The target is a DUF4258 domain-containing protein from Hyphomicrobiales, possibly a single domain of it, and the starting design is a 91-residue minibinder.

Target: MTPAKGAAFHFTNHALAMMAERSIAREWVERTLLEPEHVEPDPRHAAVLRAFRPLPERDGRVLRVVYRHVDTHFHVITMFLDRGRSK

Starting design: QPERDREELEDLHIAQREEFEEYLPGLPSEFERVFARALSRGDVAPLVRFFREHAPSDLSADDQRRFDRAAGSFERQFERLLRRYRRRRAQ

Computed backbone of the complex, before any changes:
Amino acid sequence: MTPAKGAAFHFTNHALAMMAERSIAREWVERTLLEPEHVEPDPRHAAVLRAFRPLPERDGRVLRVVYRHVDTHFHVITMFLDRGRSK
Amino acid sequence: QPERDREELEDLHIAQREEFEEYLPGLPSEFERVFARALSRGDVAPLVRFFREHAPSDLSADDQRRFDRAAGSFERQFERLLRRYRRRRAQ
Repeated sequence: MTPAKGAAFHFTNHALAMMAERSIAREWVERTLLEPEHVEPDPRHAAVLRAFRPLPERDGRVLRVVYRHVDTHFHVITMFLDRGRSK
Repeated sequence: QPERDREELEDLHIAQREEFEEYLPGLPSEFERVFARALSRGDVAPLVRFFREHAPSDLSADDQRRFDRAAGSFERQFERLLRRYRRRRAQ
């Protein structure tokens, strides 16, 4: 039962609601944050990052996770399947 | 408590901007000014006017419904947070 060494995640109330509404599994979000295909900063908020990863569970559609680091935690702000990366 | 409320508003602002950019990539700079005005006044009215004045007219029916839902949801969430912030300040 001892927690494994690793990243900790905090989800805002909005992020939790979006996971439920959009049927996005928490483990998909965690995987995207831990092993992203691409990470870029939000040009308007230097501390805010966008992580991107294709999801095999969703036919390769790209999940975008918007987050910031708070101490040693990922602070998850929102997420959605990215329309702009799947053409 | 007031610091936490400010952080929650900032996170909501970021979330809604990201979601609107998916539909209307030309909106972000004007949106920022309107958001700042609404926050400064403690009033949702500037945001309501913004979405009314900039409602896209050339989206598919599905995308129009998604845009309207996102705008309404943002307005309600923002107003709820502002009311909570004001109530705590008045105590």

The binder lays helix 1 across the target's strands and neighbouring loops, while helix 4 reaches the target's helical residue H14. All structures here are predicted, and every verdict on binding is computed from them rather than measured. Each candidate adds one mutation to the incumbent, the best design so far.

## Candidate 1: Q77E

Binder Q77, in helix 4, hydrogen-bonds to target H14. Suppose it became glutamate: what would happen to binding?

Result: It would likely improve, and Q77E joins the incumbent. E77 rests against target N13 and hydrogen-bonds to it, while binder R69 gains a salt bridge with target E21. Helix 4 may be better seated as a result.

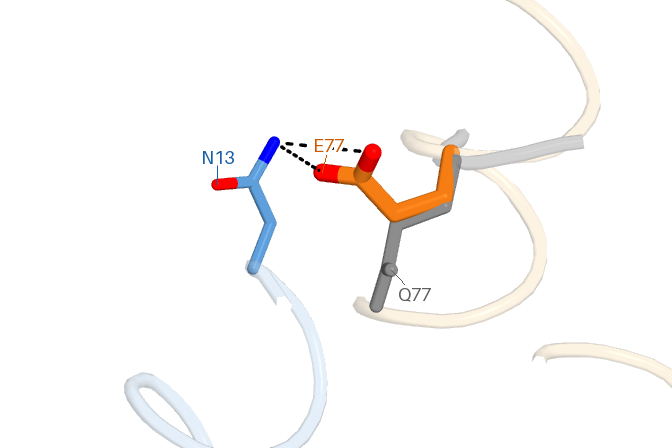
Q77E near target N13, with the old binder laid onto the new pose; close-ups show old side chains in gray, new ones in orange and target residues in blue. The close-ups each come from a single predicted structure, whose polar contacts are dashed; the text follows the consensus of the predictions, so the two can differ.

## Candidate 2: I14H

Binder I14, in helix 1, nestles against target H45, V48 and I77. Would you keep a histidine variant or drop it?

Result: Drop it; predicted binding suffers greatly. No reliable placement emerges for the binder. A polar ring probably suits this largely hydrophobic patch poorly.

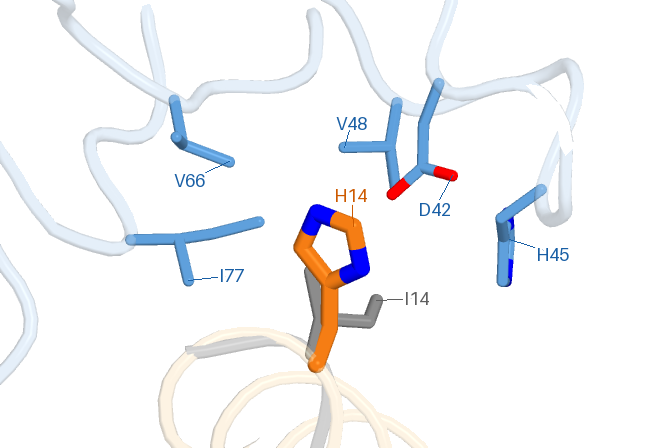
I14H laid onto the earlier pose, with target H45, V48 and I77.

## Candidate 3: R17N

Binder R17, in helix 1, lies against target R44, which is also positive. Does asparagine make the binder stick better?

Result: No, predicted binding stays roughly where it was, and the incumbent stands. N17 only grazes target R44 and H45. Relief from repulsion may offset the lost packing.

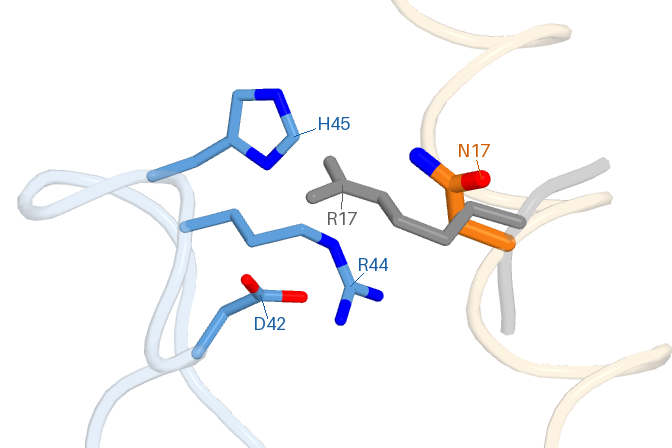
R17N with target D42, R44 and H45.

## Candidate 4: E32R

Binder E32, in helix 2, has no lasting contact with the target. If it became arginine, would the binder lose grip?

Result: Yes, its modelled grip loosens. R32 finds no partner either, and binder E19 loses its hydrogen bonds to target H14 and T78. The effect seems indirect, perhaps because added positive charge is unwelcome near an arginine-rich surface.

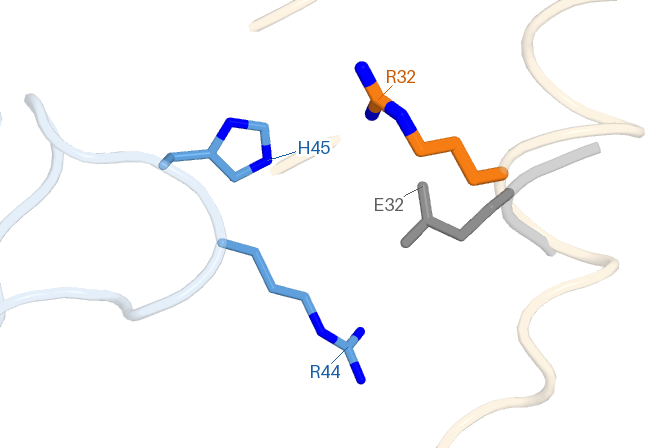
E32R with target R44 and H45.

## Candidate 5: E32A

The same unpartnered binder glutamate is trimmed to alanine. Does that help or hurt?

Result: It hurts badly in the prediction. A32 makes no steady contact, and binder S73 and E77 lose hydrogen bonds to target H14 and N13. Losing the glutamate may matter more than gaining a positive charge, though the contacts don't show why.

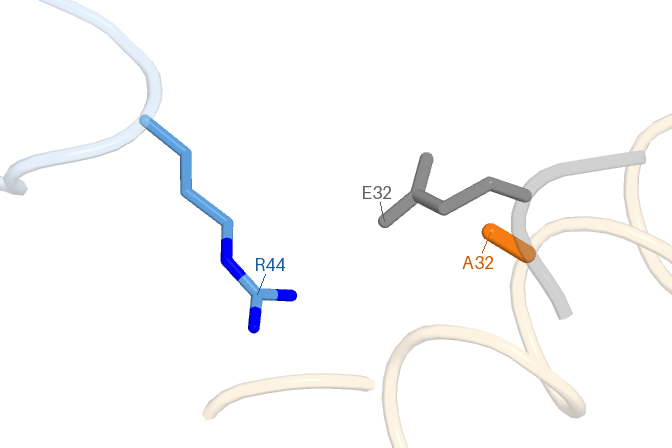
E32A with target R44.

## Candidate 6: R66L

Binder R66, in helix 4, has no regular partner on the target. What would leucine there do to binding?

Result: It would probably weaken. L66 also stays unengaged, while binder E77 loses touch with target N13 and binder S73 loses its bond to target H14. Helix 4 may have shifted slightly.

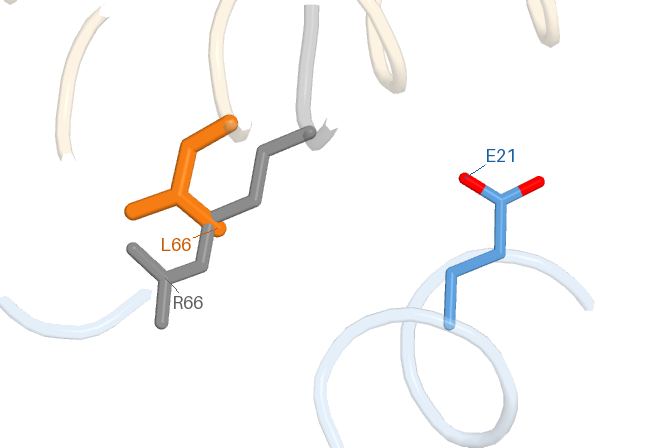
R66L with target E21.

## Candidate 7: I14M

Methionine, longer and more flexible, replaces binder I14 against target H45, V48 and I77. Keep it or drop it?

Result: Drop it; computed binding falls sharply, and the complex has no dependable arrangement. With histidine also disfavored, hydrophobicity alone appears insufficient here: isoleucine's compact, branched shape probably matters.

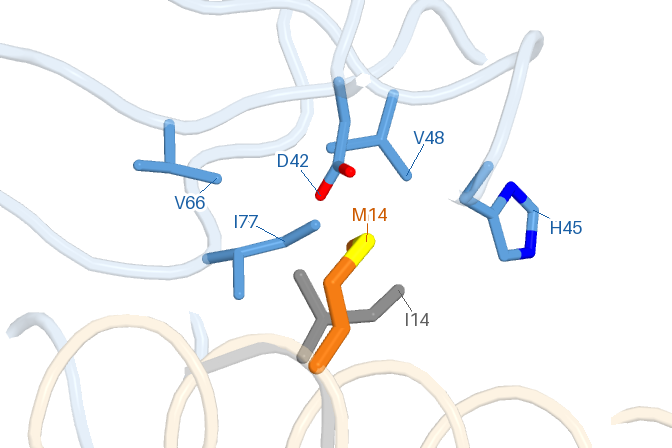
I14M laid onto the earlier pose, with target H45, V48 and I77.

## Candidate 8: D63I

Binder D63, in helix 4, holds no steady target contact in this incumbent. Does isoleucine make the binder stick better?

Result: No, it makes predicted binding far worse, leaving the binder's position uncertain. No lost contact explains this, but the aspartate may offer longer-range attraction to target R83 and R85.

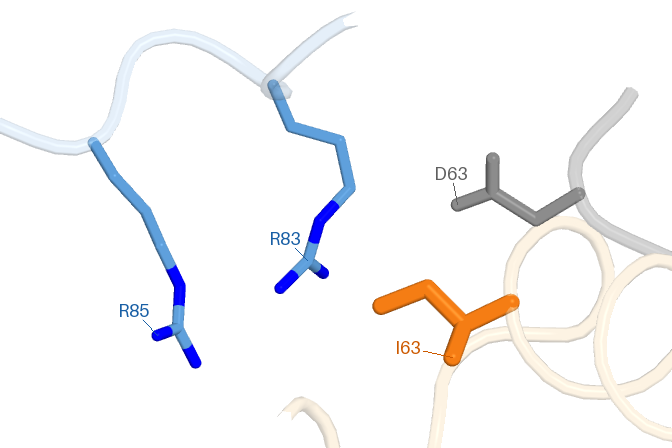
D63I with target R83 and R85.

## Candidate 9: D63Q

Glutamine keeps that unpartnered binder position polar but removes its charge. Would the binder lose grip?

Result: Yes, its expected grip loosens greatly, again without a trustworthy pose. Polarity is apparently not enough, which points to aspartate's charge or its short shape.

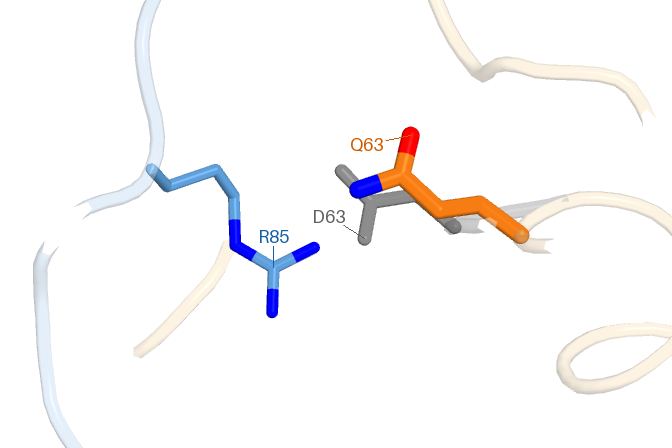
D63Q laid onto the earlier pose, with target R85.

## Candidate 10: E22Q

Binder E22, in helix 1, leans on target F80 and sits near the negatively charged target D82. Does glutamine help or hurt?

Result: It helps greatly in the model, and E22Q is carried forward alongside Q77E. Q22 keeps the F80 contact and adds packing and a backbone hydrogen bond with target R83. The amide probably removes repulsion from D82 while keeping the reach, and unlike a carboxylate it can donate hydrogen bonds.

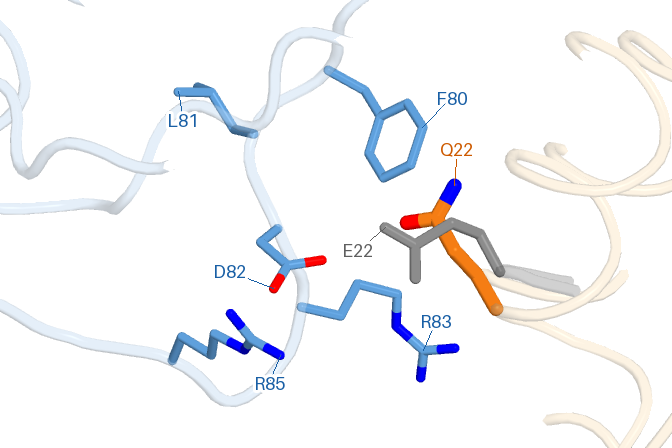
E22Q with target F80, D82 and R83.

## Candidate 11: A70L

Binder A70, in helix 4, makes no consistent target contact. Suppose leucine were introduced: what would happen to binding?

Result: It would likely improve, and the incumbent now includes A70L. L70 only brushes target R22, and binder E21 loses its salt bridge with target R50. The contacts explain little; the larger side chain may fill space at the interface's edge or steady the binder.

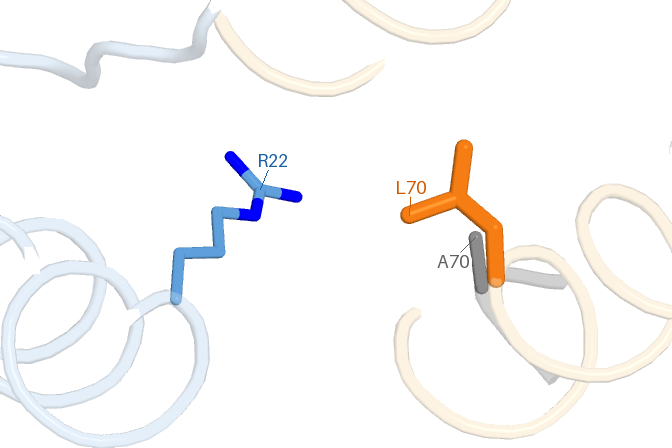
A70L with target R22.

## Candidate 12: Y23F

Binder Y23, in helix 1, lightly touches target R83. Phenylalanine removes only its hydroxyl. Would you keep this variant or drop it?

Result: Drop it; predicted binding suffers severely. F23 has no steady target contact, and binder L12 and E77 lose contacts with target H14, as binder E8 does with target N13. The hydroxyl may help position helix 1.

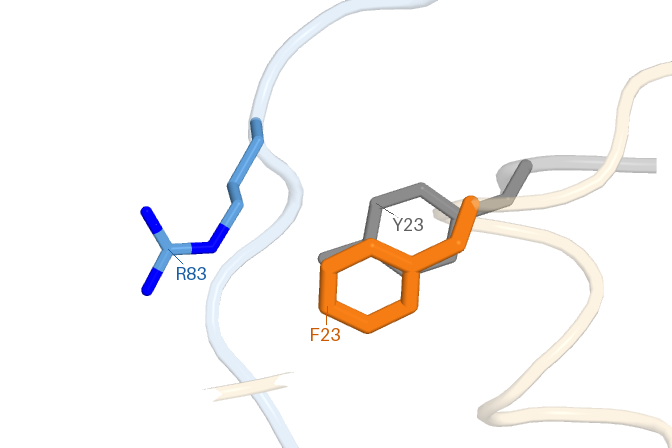
Y23F with target R83.

## Candidate 13: E18N

Binder E18, in helix 1, forms salt bridges with target R50 and R64, rests on V66 and F80, and lies near the like-charged D42. Does asparagine make the binder stick better?

Result: No, computed binding hardly moves, so E18 stays. N18 hydrogen-bonds to target D42, R50 and R64 and still covers V66 and F80, while binder E21 takes up salt bridges with both arginines. These replacements plausibly balance the loss.

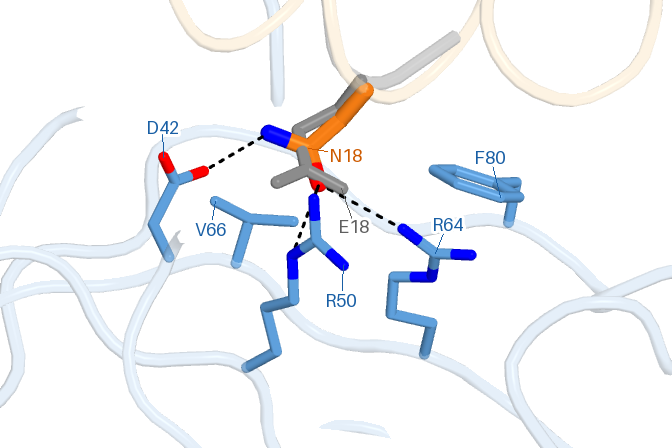
E18N with target D42, R50, R64, V66 and F80.

## Candidate 14: F78L

Binder F78, in helix 4, has no stable contact with the target. If it became leucine, would the binder lose grip?

Result: Yes, its predicted grip loosens a great deal. L78 doesn't engage the target either, and no contacts are lost elsewhere. The ring may support the binder's own core, holding the helices in place.

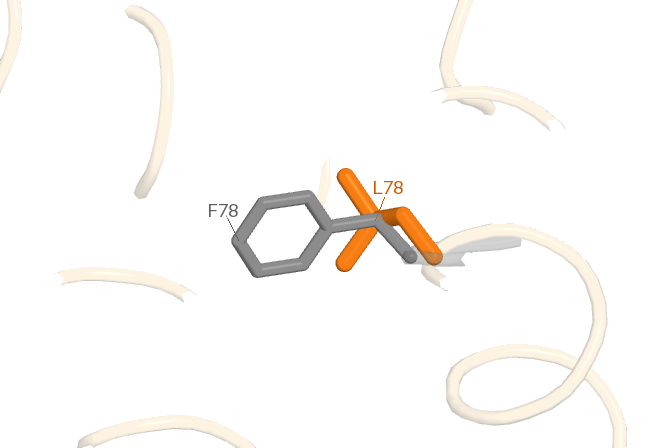
F78L, with no target residue close enough to draw.

## Candidate 15: D11S

Binder D11, in helix 1, forms a salt bridge with target R68, hydrogen-bonds to H75 and sits against T12 and I77. Does serine help or hurt?

Result: It hurts heavily in the prediction. S11 merely skims target T12 and I77, and binder I14 parts from target H45. Serine probably lacks the charge and reach to anchor this end of the helix.

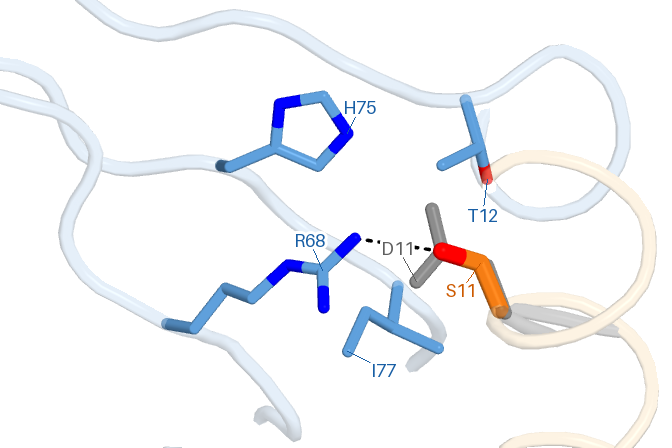
D11S with target T12, R68, H75 and I77.

## Candidate 16: E32W

In the present incumbent, binder E32 just reaches target R44 from helix 2. What would tryptophan do to binding?

Result: It would probably weaken a lot. W32 does settle against target R44, but binder R17 now lies near the like-charged target R50. All three replacements remove a negative charge and fare worse, suggesting that the charge is worth more than added packing.

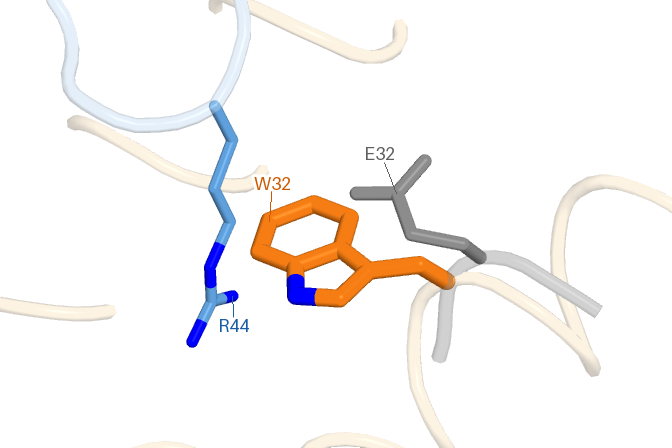
E32W with target R44.

## Candidate 17: E19W

Binder E19, in helix 1, forms a salt bridge with target R22, hydrogen-bonds to H14 and T78, and lies against T78 and F80. Keep a tryptophan variant or drop it?

Result: Drop it; modelled binding suffers. W19 contacts target M18, R22, T78 and F80 and still bonds to T78, but the salt bridge and H14 bond disappear. Extra surface apparently cannot repay those polar links.

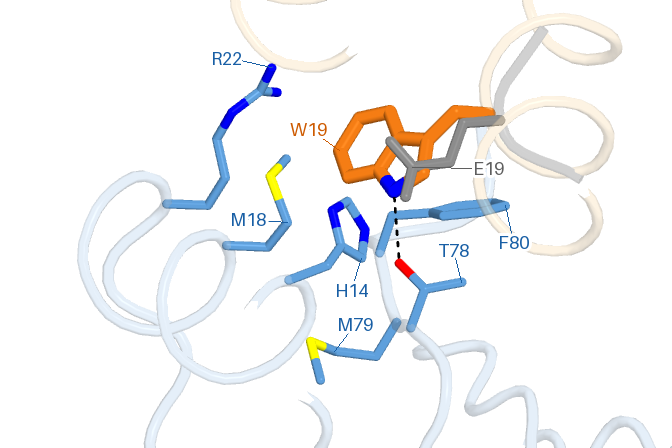
E19W with target H14, M18, R22, T78 and F80.

## Candidate 18: R17Q

Binder R17 now forms a salt bridge with target D42 as well as lying against R44. Does glutamine make the binder stick better?

Result: No, predicted binding is far worse, and no convincing pose is found. Losing the salt bridge may contribute. Asparagine was tolerated, but in an earlier incumbent lacking that bridge, so either the background or the side chain's shape could explain the difference.

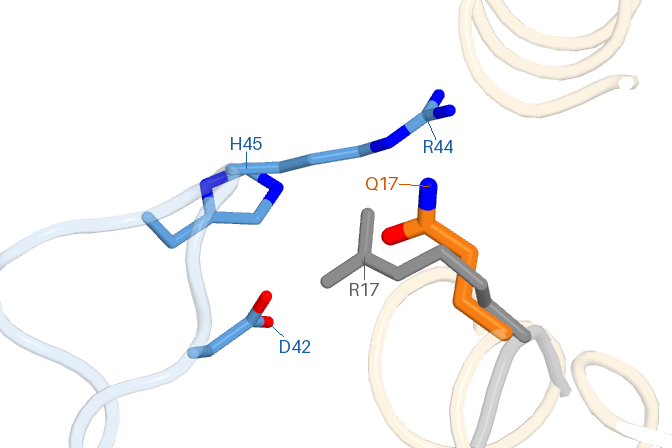
R17Q laid onto the earlier pose, with target D42, R44 and H45.

## Candidate 19: E18S

Serine replaces binder E18, which bridges target R50 and R64 and rests on V66 and F80. Would the binder lose grip?

Result: Yes, its computed grip loosens greatly. S18 retains only the target F80 contact, although binder E21 picks up target R50. Unlike asparagine, serine seems too short to maintain the polar network.

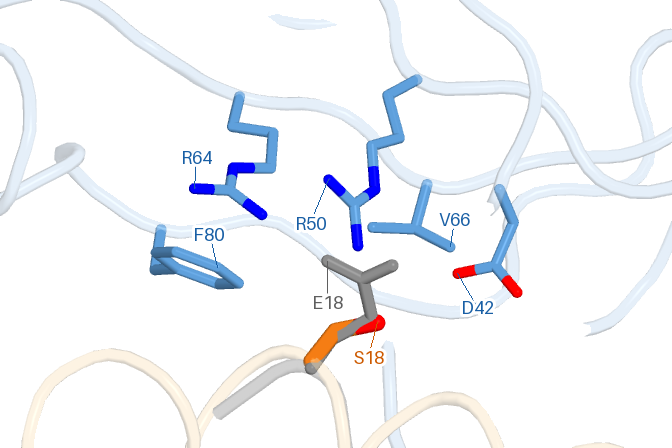
E18S with target D42, R50, R64, V66 and F80.

## What this target wants

The best design carries Q77E, E22Q and A70L. It is predicted to bind far better than the start, with a confidently modelled interface.

Final design: QPERDREELEDLHIAQREEFEQYLPGLPSEFERVFARALSRGDVAPLVRFFREHAPSDLSADDQRRFDRLAGSFEREFERLLRRYRRRRAQ

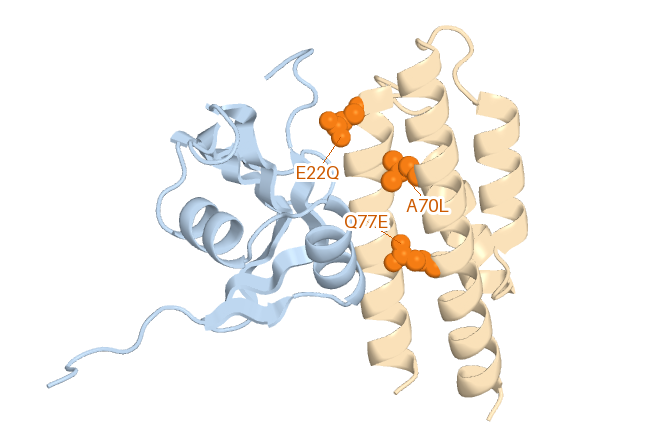
The final complex, with the target pale blue, the binder pale orange and the side chains changed by Q77E, E22Q and A70L as orange spheres.

The predictions favor an interface carried by binder helix 1. Position 11 suits aspartate, facing target R68 and H75, and position 14 suits isoleucine, against target H45, V48 and I77. Arginine at 17 pairs with target D42. Position 18 needs a polar group that reaches target R50 and R64, either glutamate or asparagine. Glutamate at 19 links target H14, R22 and T78, while position 22 prefers neutral glutamine beside target D82.

On helix 4, the predictions favor glutamate at 77, which ends up against target H14, leucine at 70, and aspartate at 63, which forms a salt bridge with target R83 in the final model.

They argue against shrinking binder D11 or E18 to serine, reshaping I14, or trading the charge of E19 for bulk. Residues with little direct contact also deserve caution: every replacement tried at binder Y23, E32, D63, R66 and F78 lowers predicted binding.